# Side-chain variants of a minibinder against a bacterial DUF3791 protein

The target was a DUF3791 domain-containing protein from bacteria.

Target sequence: MSKEMEFFTFLMEQYARYKNTTADKVLHQLDELNLTDYVFGMYEMYHSEAIENAFADIDKLIEAKSK

Starting minibinder sequence: SAEEEREIVADVAEQLQEIADEAKEELEEGGGSEELEEIYAEAYAEMEELLIELFEEATANASPGVVRRLMVGFLMVLFKILNEVYELVEELKR

Predicted complex (target, then binder):
Amino acid sequence: MSKEMEFFTFLMEQYARYKNTTADKVLHQLDELNLTDYVFGMYEMYHSEAIENAFADIDKLIEAKSK
Amino acid sequence: SAEEEREIVADVAEQLQEIADEAKEELEEGGGSEELEEIYAEAYAEMEELLIELFEEATANASPGVVRRLMVGFLMVLFKILNEVYELVEELKR
């Protein structure tokens, strides 16, 4: 649990930097779109690959839910 | 219950804010940009360590739904407080 939480915190901060925004706004957006559990649950995949792969995934998920 | 969950999150917010207040005092006593970033990094590490400890305690016997709601609540508080502290870092660098 703690390593998953630490990684998710790190991912939110890095994705926010990638999108030129803040982690609280990213989390709020994911929660509104019901993506938080899914992104958190991707720990095994996201932490073992280049973080840019996670950024691309999150971009696609948000785009899909926004349309 | 939803009221109990909100009280737990509020208690977390209070404890994290105490760390943030100490960090803000250190930031205002100052130094160059590198020192300001180090003060922020230490506050971040302390807050995250405390948050994880409190989360594990609060969710030890919780249902998956409660775990998810508390996780979101705890992290929203953490990120808002960290953003507040880092805004002071940016202000002092100017």

Nothing here was measured; every structure and every effect on binding is a prediction.

## M71R

Under M71R, the interface was predicted to become stronger. In the starting binder, M71 on helix 3 lay against target M5 and F40. Arginine kept both contacts and added a salt bridge to target D37. The position appeared to straddle a nonpolar patch and its acidic rim, which would suit a long aliphatic stem with a positive tip. This design became the template for further mutations.

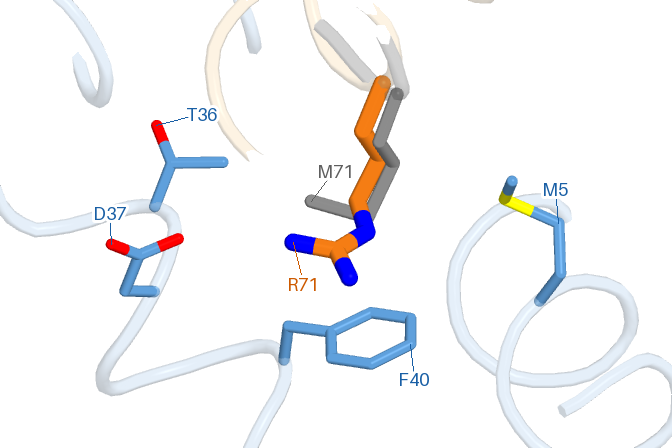
M71R beside target M5, T36, D37 and F40, with the old side chain in gray, the new one in orange and target residues in blue. Here and below, any dashes link polar atoms that lie close in one sampled model; the description keeps to bonds found in a majority of the models.

## R71V/L75F/K80R

For R71V/L75F/K80R, all on helix 3, the computed binding verdict was unfavorable. V71 still reached target F40 but gave up M5 and the D37 salt bridge. F75 kept the leucine's contacts with target M5 and F8 and added F40, while R80 only grazed target D24, where lysine had rested. Binder Y44 and E48 gained hydrogen bonds, and V72 left target D31. The lost salt bridge was a plausible cost, though the mutations could not be separated here.

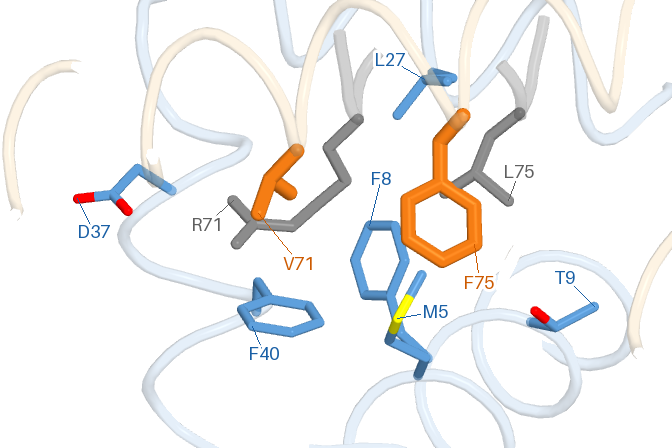
L75F and R71V among target M5, F8, T9, L27, D37 and F40.

## I52T/R71M/N83Q

The modelled grip of I52T/R71M/N83Q was far looser than the template's. On helix 2, I52 had covered target S2, M5 and E6, whereas the smaller, polar threonine met only M1. Methionine at 71 made nonpolar contacts but forfeited the bridge to target D37, and Q83 leaned on target T22 where asparagine had hydrogen-bonded to D24. Undoing M71R probably explained some of the loss; the other mutations' shares were unknown.

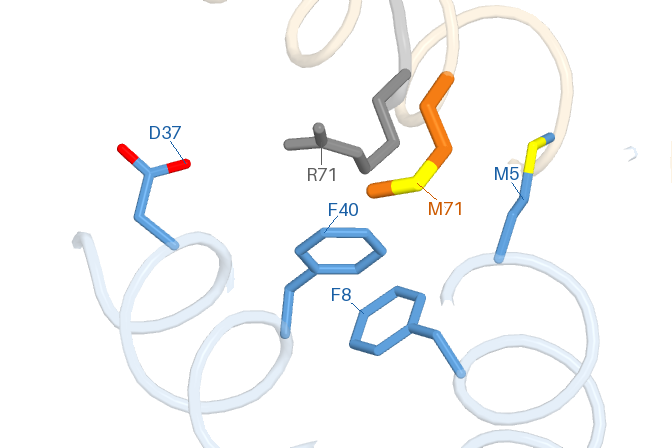
R71M with target M5, F8, D37 and F40.

## E56T

With E56T, the predicted interface was neither appreciably stronger nor weaker. E56 on helix 2 had only brushed target M1 and S2, and threonine made no lasting contact. A side chain so peripheral presumably had little to lose, even when its charge went. The mutation was not carried forward.

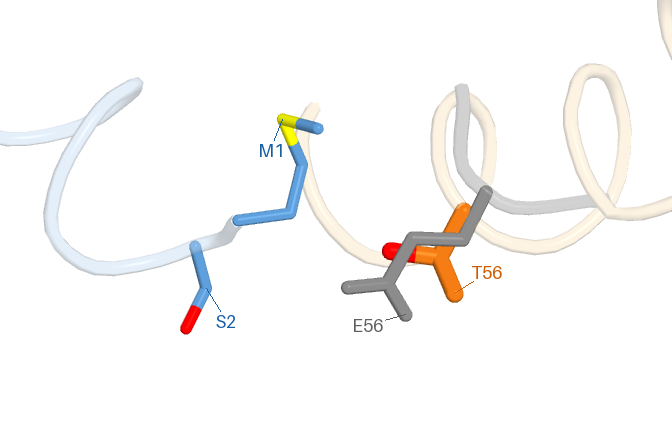
E56T near target M1 and S2.

## R71E/M76A/L82H

The binding prediction for R71E/M76A/L82H was strongly unfavorable. The binder could not be placed reliably on the target, so only the old contacts of these helix 3 residues offered clues. Glutamate at 71 would face the like-charged target D37, and alanine at 76 would be too short to span target D24, L27 and H28 as methionine had. L82 had merely skimmed target E13, making it a less obvious suspect.

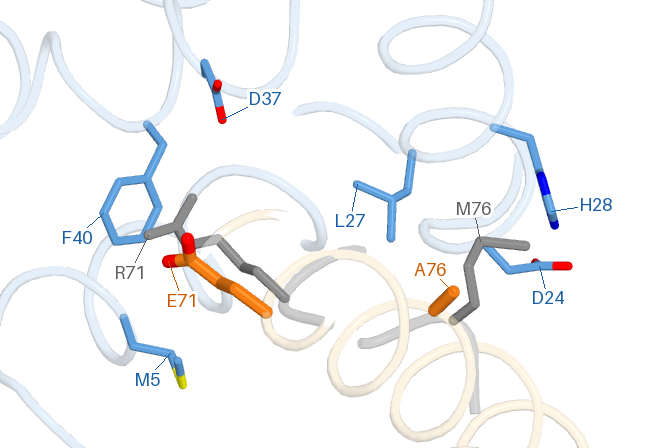
R71E and M76A with target M5, D24, L27, H28, D37 and F40.

## F79R

The F79R design was expected to hold the target far more loosely. In the template, F79 on helix 3 sat in a broad pocket lined by target T9, M12, E13, A23, D24 and L27. With arginine, no dependable binding arrangement emerged. Despite the acids nearby, the nonpolar lining of M12, A23 and L27 probably made this a costly place to bury a charge.

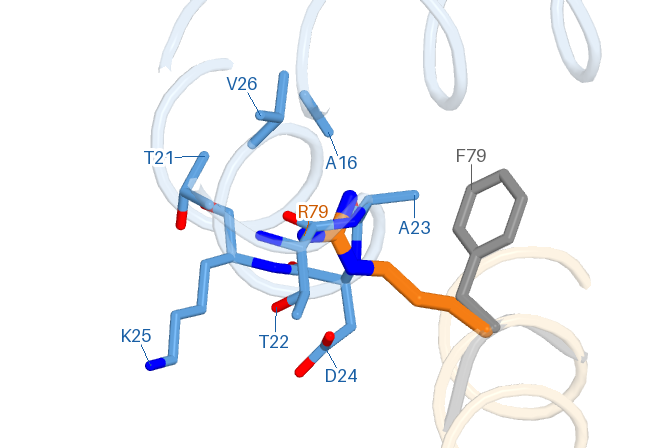
F79R laid onto the template's pose, with target A16 and T21 through V26.

## F79Y

Under F79Y, the computed interface became far weaker. Tyrosine added only a hydroxyl to the ring that had nestled against target M12, A23 and L27, yet the binder's placement again became uncertain. The likeliest reading was that the pocket had no room for that hydroxyl, or no partner to repay stripping it of water.

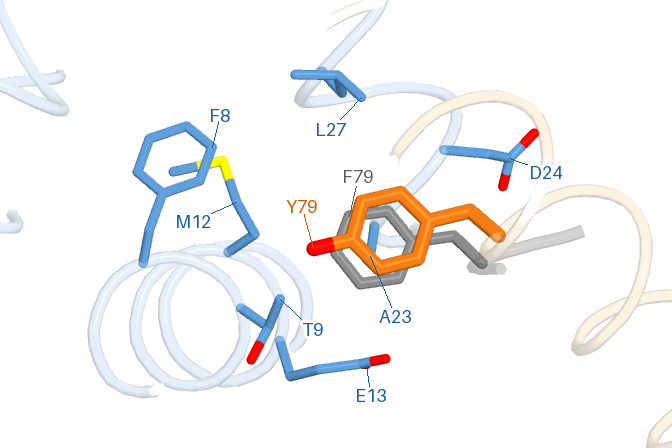
F79Y with target F8, T9, M12, E13, A23, D24 and L27.

## K80F

For K80F, the modelled effect on binding was strongly unfavorable. K80 on helix 3 had lain against target D24, which phenylalanine scarcely reached, and a new hydrogen bond from binder Y44 to target E13 did not compensate. Lysine had formed no salt bridge, but a flexible cation plausibly suited this acidic edge better than a rigid, greasy ring. The contacts alone did not explain so large a drop.

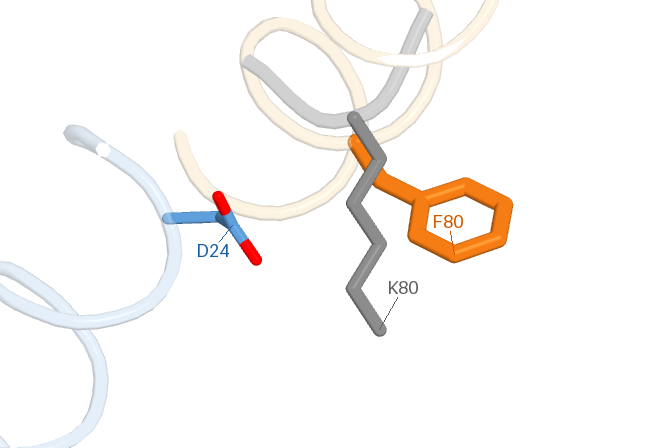
K80F beside target D24.

## M76Q

The predicted grip of M76Q was much looser than the template's. Methionine had stretched across target D24, L27 and H28; glutamine retained only L27, and binder K80 also came away from D24. The two side chains are similar in length, which suggested that a polar amide was a poor substitute for the pliable thioether on this surface.

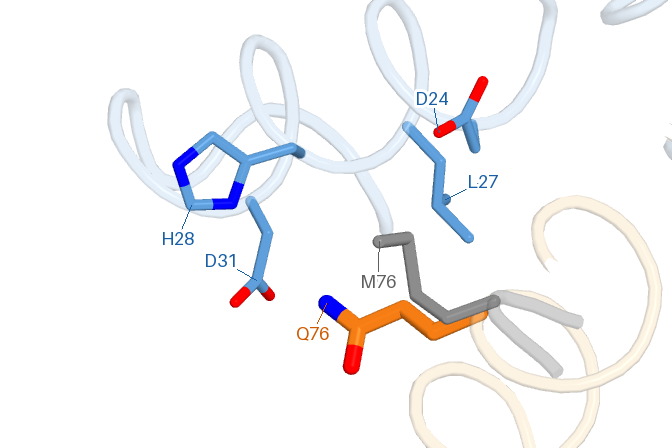
M76Q with target D24, L27, H28 and D31.

## Y44T/R68N/M76G

With Y44T/R68N/M76G, the interface was predicted to weaken. T44 on helix 2 lost the tyrosine's contact with target E13. N68 on helix 3 still touched target D37 but could not form the arginine's salt bridge, and G76 hardly met target L27. Binder R71 and L75 picked up target F8 and T9, respectively, while I52 and K80 lost packing. Why all this cost less than M76Q alone was unclear, although glycine at least brought no polar side chain to that surface.

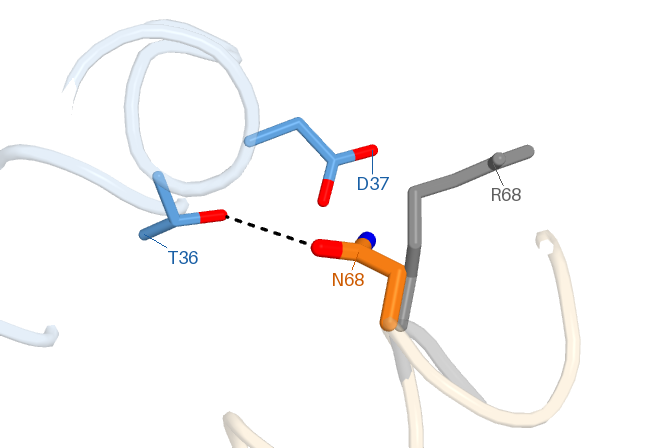
R68N beside target T36 and D37.

## G30A/M76Q/F79G

The computed verdict on binding for G30A/M76Q/F79G was strongly unfavorable, and the model settled on no trustworthy complex. Binder G30 lay in a loop with no persistent target contact. More likely causes were M76Q, already costly alone, and F79G, which would leave the pocket around target M12, A23 and L27 empty.

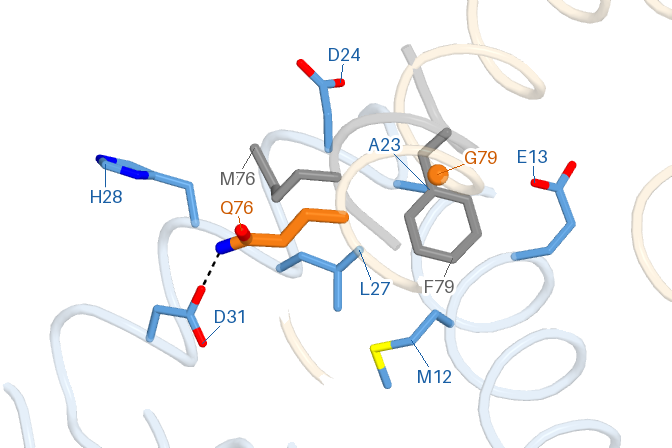
F79G and M76Q with target M12, E13, A23, D24, L27, H28 and D31.

## L78N

The L78N design's modelled grip was about as tight as before. L78 on helix 3 had made only glancing contact with target T9, and asparagine made none that persisted. Although next to F79 in sequence, it apparently pointed far enough around the helix to tolerate a polar group. The template still carried M71R alone.

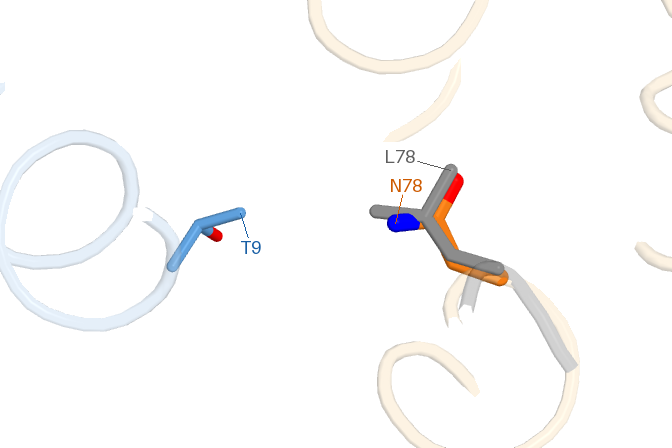
L78N near target T9.

## Y44K/F55D/F79R

Under Y44K/F55D/F79R, the predicted interface became far weaker, and the binder had no reliable placement. Each mutation replaced an aromatic ring with a charge: Y44 had rested on target E13, F55 on target M5, and F79 in its pocket. F79R had been very damaging by itself, so this design said little about the helix 2 positions 44 and 55.

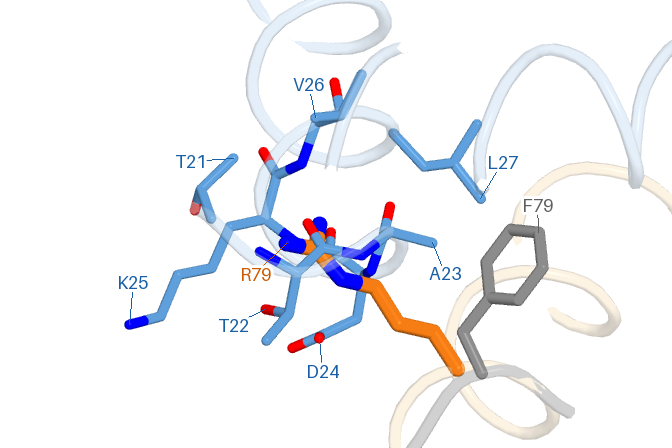
F79R in this design, superimposed on the template's pose, with target T21 through L27.

## I52F/L75Y/M76W

For I52F/L75Y/M76W, the binding prediction was unfavorable. F52 exchanged target S2 for M1 while keeping M5 and E6. Y75 extended beyond target M5 and F8 to T9 and L27, hydrogen-bonding to T9 and the M5 backbone. W76, however, lost target H28 and only brushed D24 and L27. Poor fit at 76 or the cost of burying a hydroxyl may have outweighed the new contacts, but neither was tested alone.

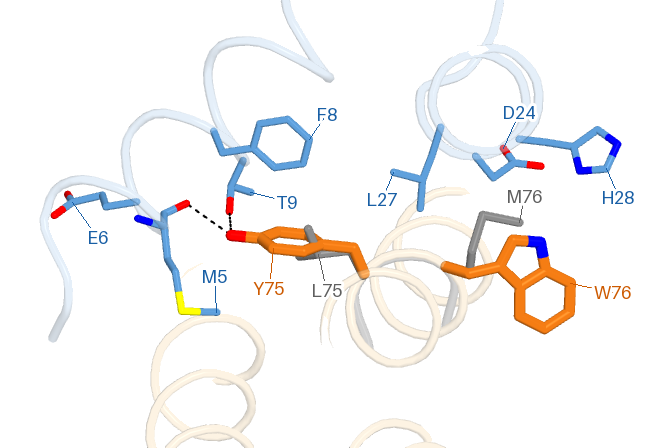
L75Y and M76W with target M5, E6, F8, T9, D24, L27 and H28.

## L75F

The L75F design was predicted to grip far more tightly. Phenylalanine kept the leucine's contacts with target M5 and F8 and reached T9. Binder Y44 shifted from target E13 to T9, E48 gained a hydrogen bond to T9, and R71 lost its contact with M5. The larger, wholly nonpolar ring probably filled this hydrophobic patch better. In hindsight, the loss with R71V/L75F/K80R likely came from one or both of the other mutations. M71R/L75F became the template.

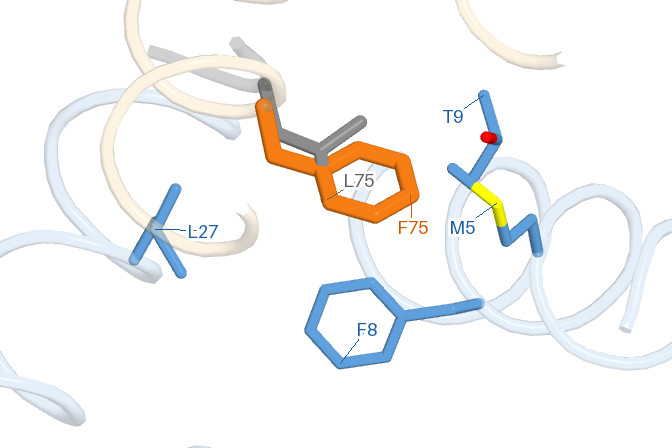
L75F with target M5, F8, T9 and L27.

## Y44H/E48V/F79L

With Y44H/E48V/F79L, the modelled interface became stronger. H44 hydrogen-bonded to target E13 in place of the tyrosine's contact with T9. V48, also on helix 2, gave up a hydrogen bond to target T9 but stayed against E6 without the glutamate's like charge. L79 released target T9 and E13 while keeping M12, A23, D24 and L27, suggesting that the pocket needed hydrophobic filling more than aromaticity. Binder L51 gained target M5, and F75 traded T9 for F40. Relief of repulsion may have helped, but no single mutation could be credited. All were kept.

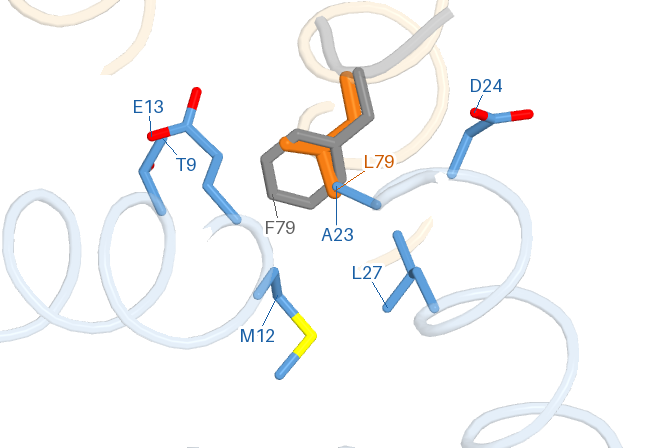
F79L with target T9, M12, E13, A23, D24 and L27.

## Y44H/E48V/M71R/L75F/F79L and the target's preferences

The best design overall carried Y44H/E48V/M71R/L75F/F79L. It was predicted to bind far better than the start, with a confidently modelled interface.

Final sequence: SAEEEREIVADVAEQLQEIADEAKEELEEGGGSEELEEIYAEAHAEMVELLIELFEEATANASPGVVRRLRVGFFMVLLKILNEVYELVEELKR

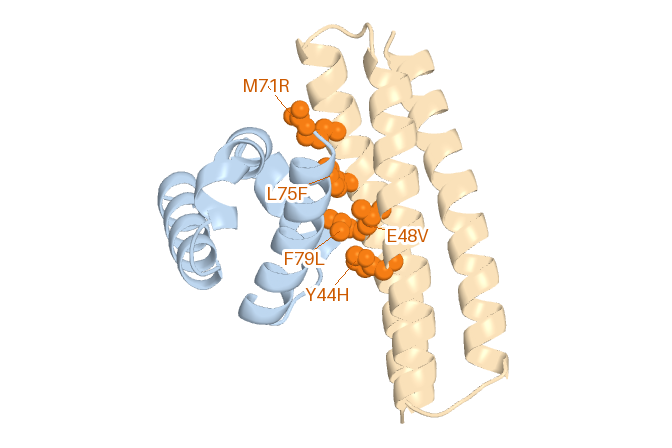
The whole final complex, with the target in pale blue, the binder in pale orange and side chains that differ from the start as orange spheres.

The predictions favored a nonpolar core on binder helix 3: phenylalanine at 75 against target M5, F8 and F40, methionine at 76 across L27 and H28, and leucine or phenylalanine at 79 against M12, A23 and L27. On helix 2, binder L51, I52 and F55 gathered around target M5.

Around that core, they favored side chains that complemented the target's acids: arginines at 68 and 71 for D37, and lysine at 80 beside D24. An uncharged residue at 48 near target E6 and a hydrogen-bonding partner at 44 for target E13 were supported only in combination. The mutations at binder positions 56 and 78 made little difference.

The clearest things to avoid were a charge or hydroxyl at 79, glutamine at 76, phenylalanine at 80, and loss of the salt bridge from 71 to target D37.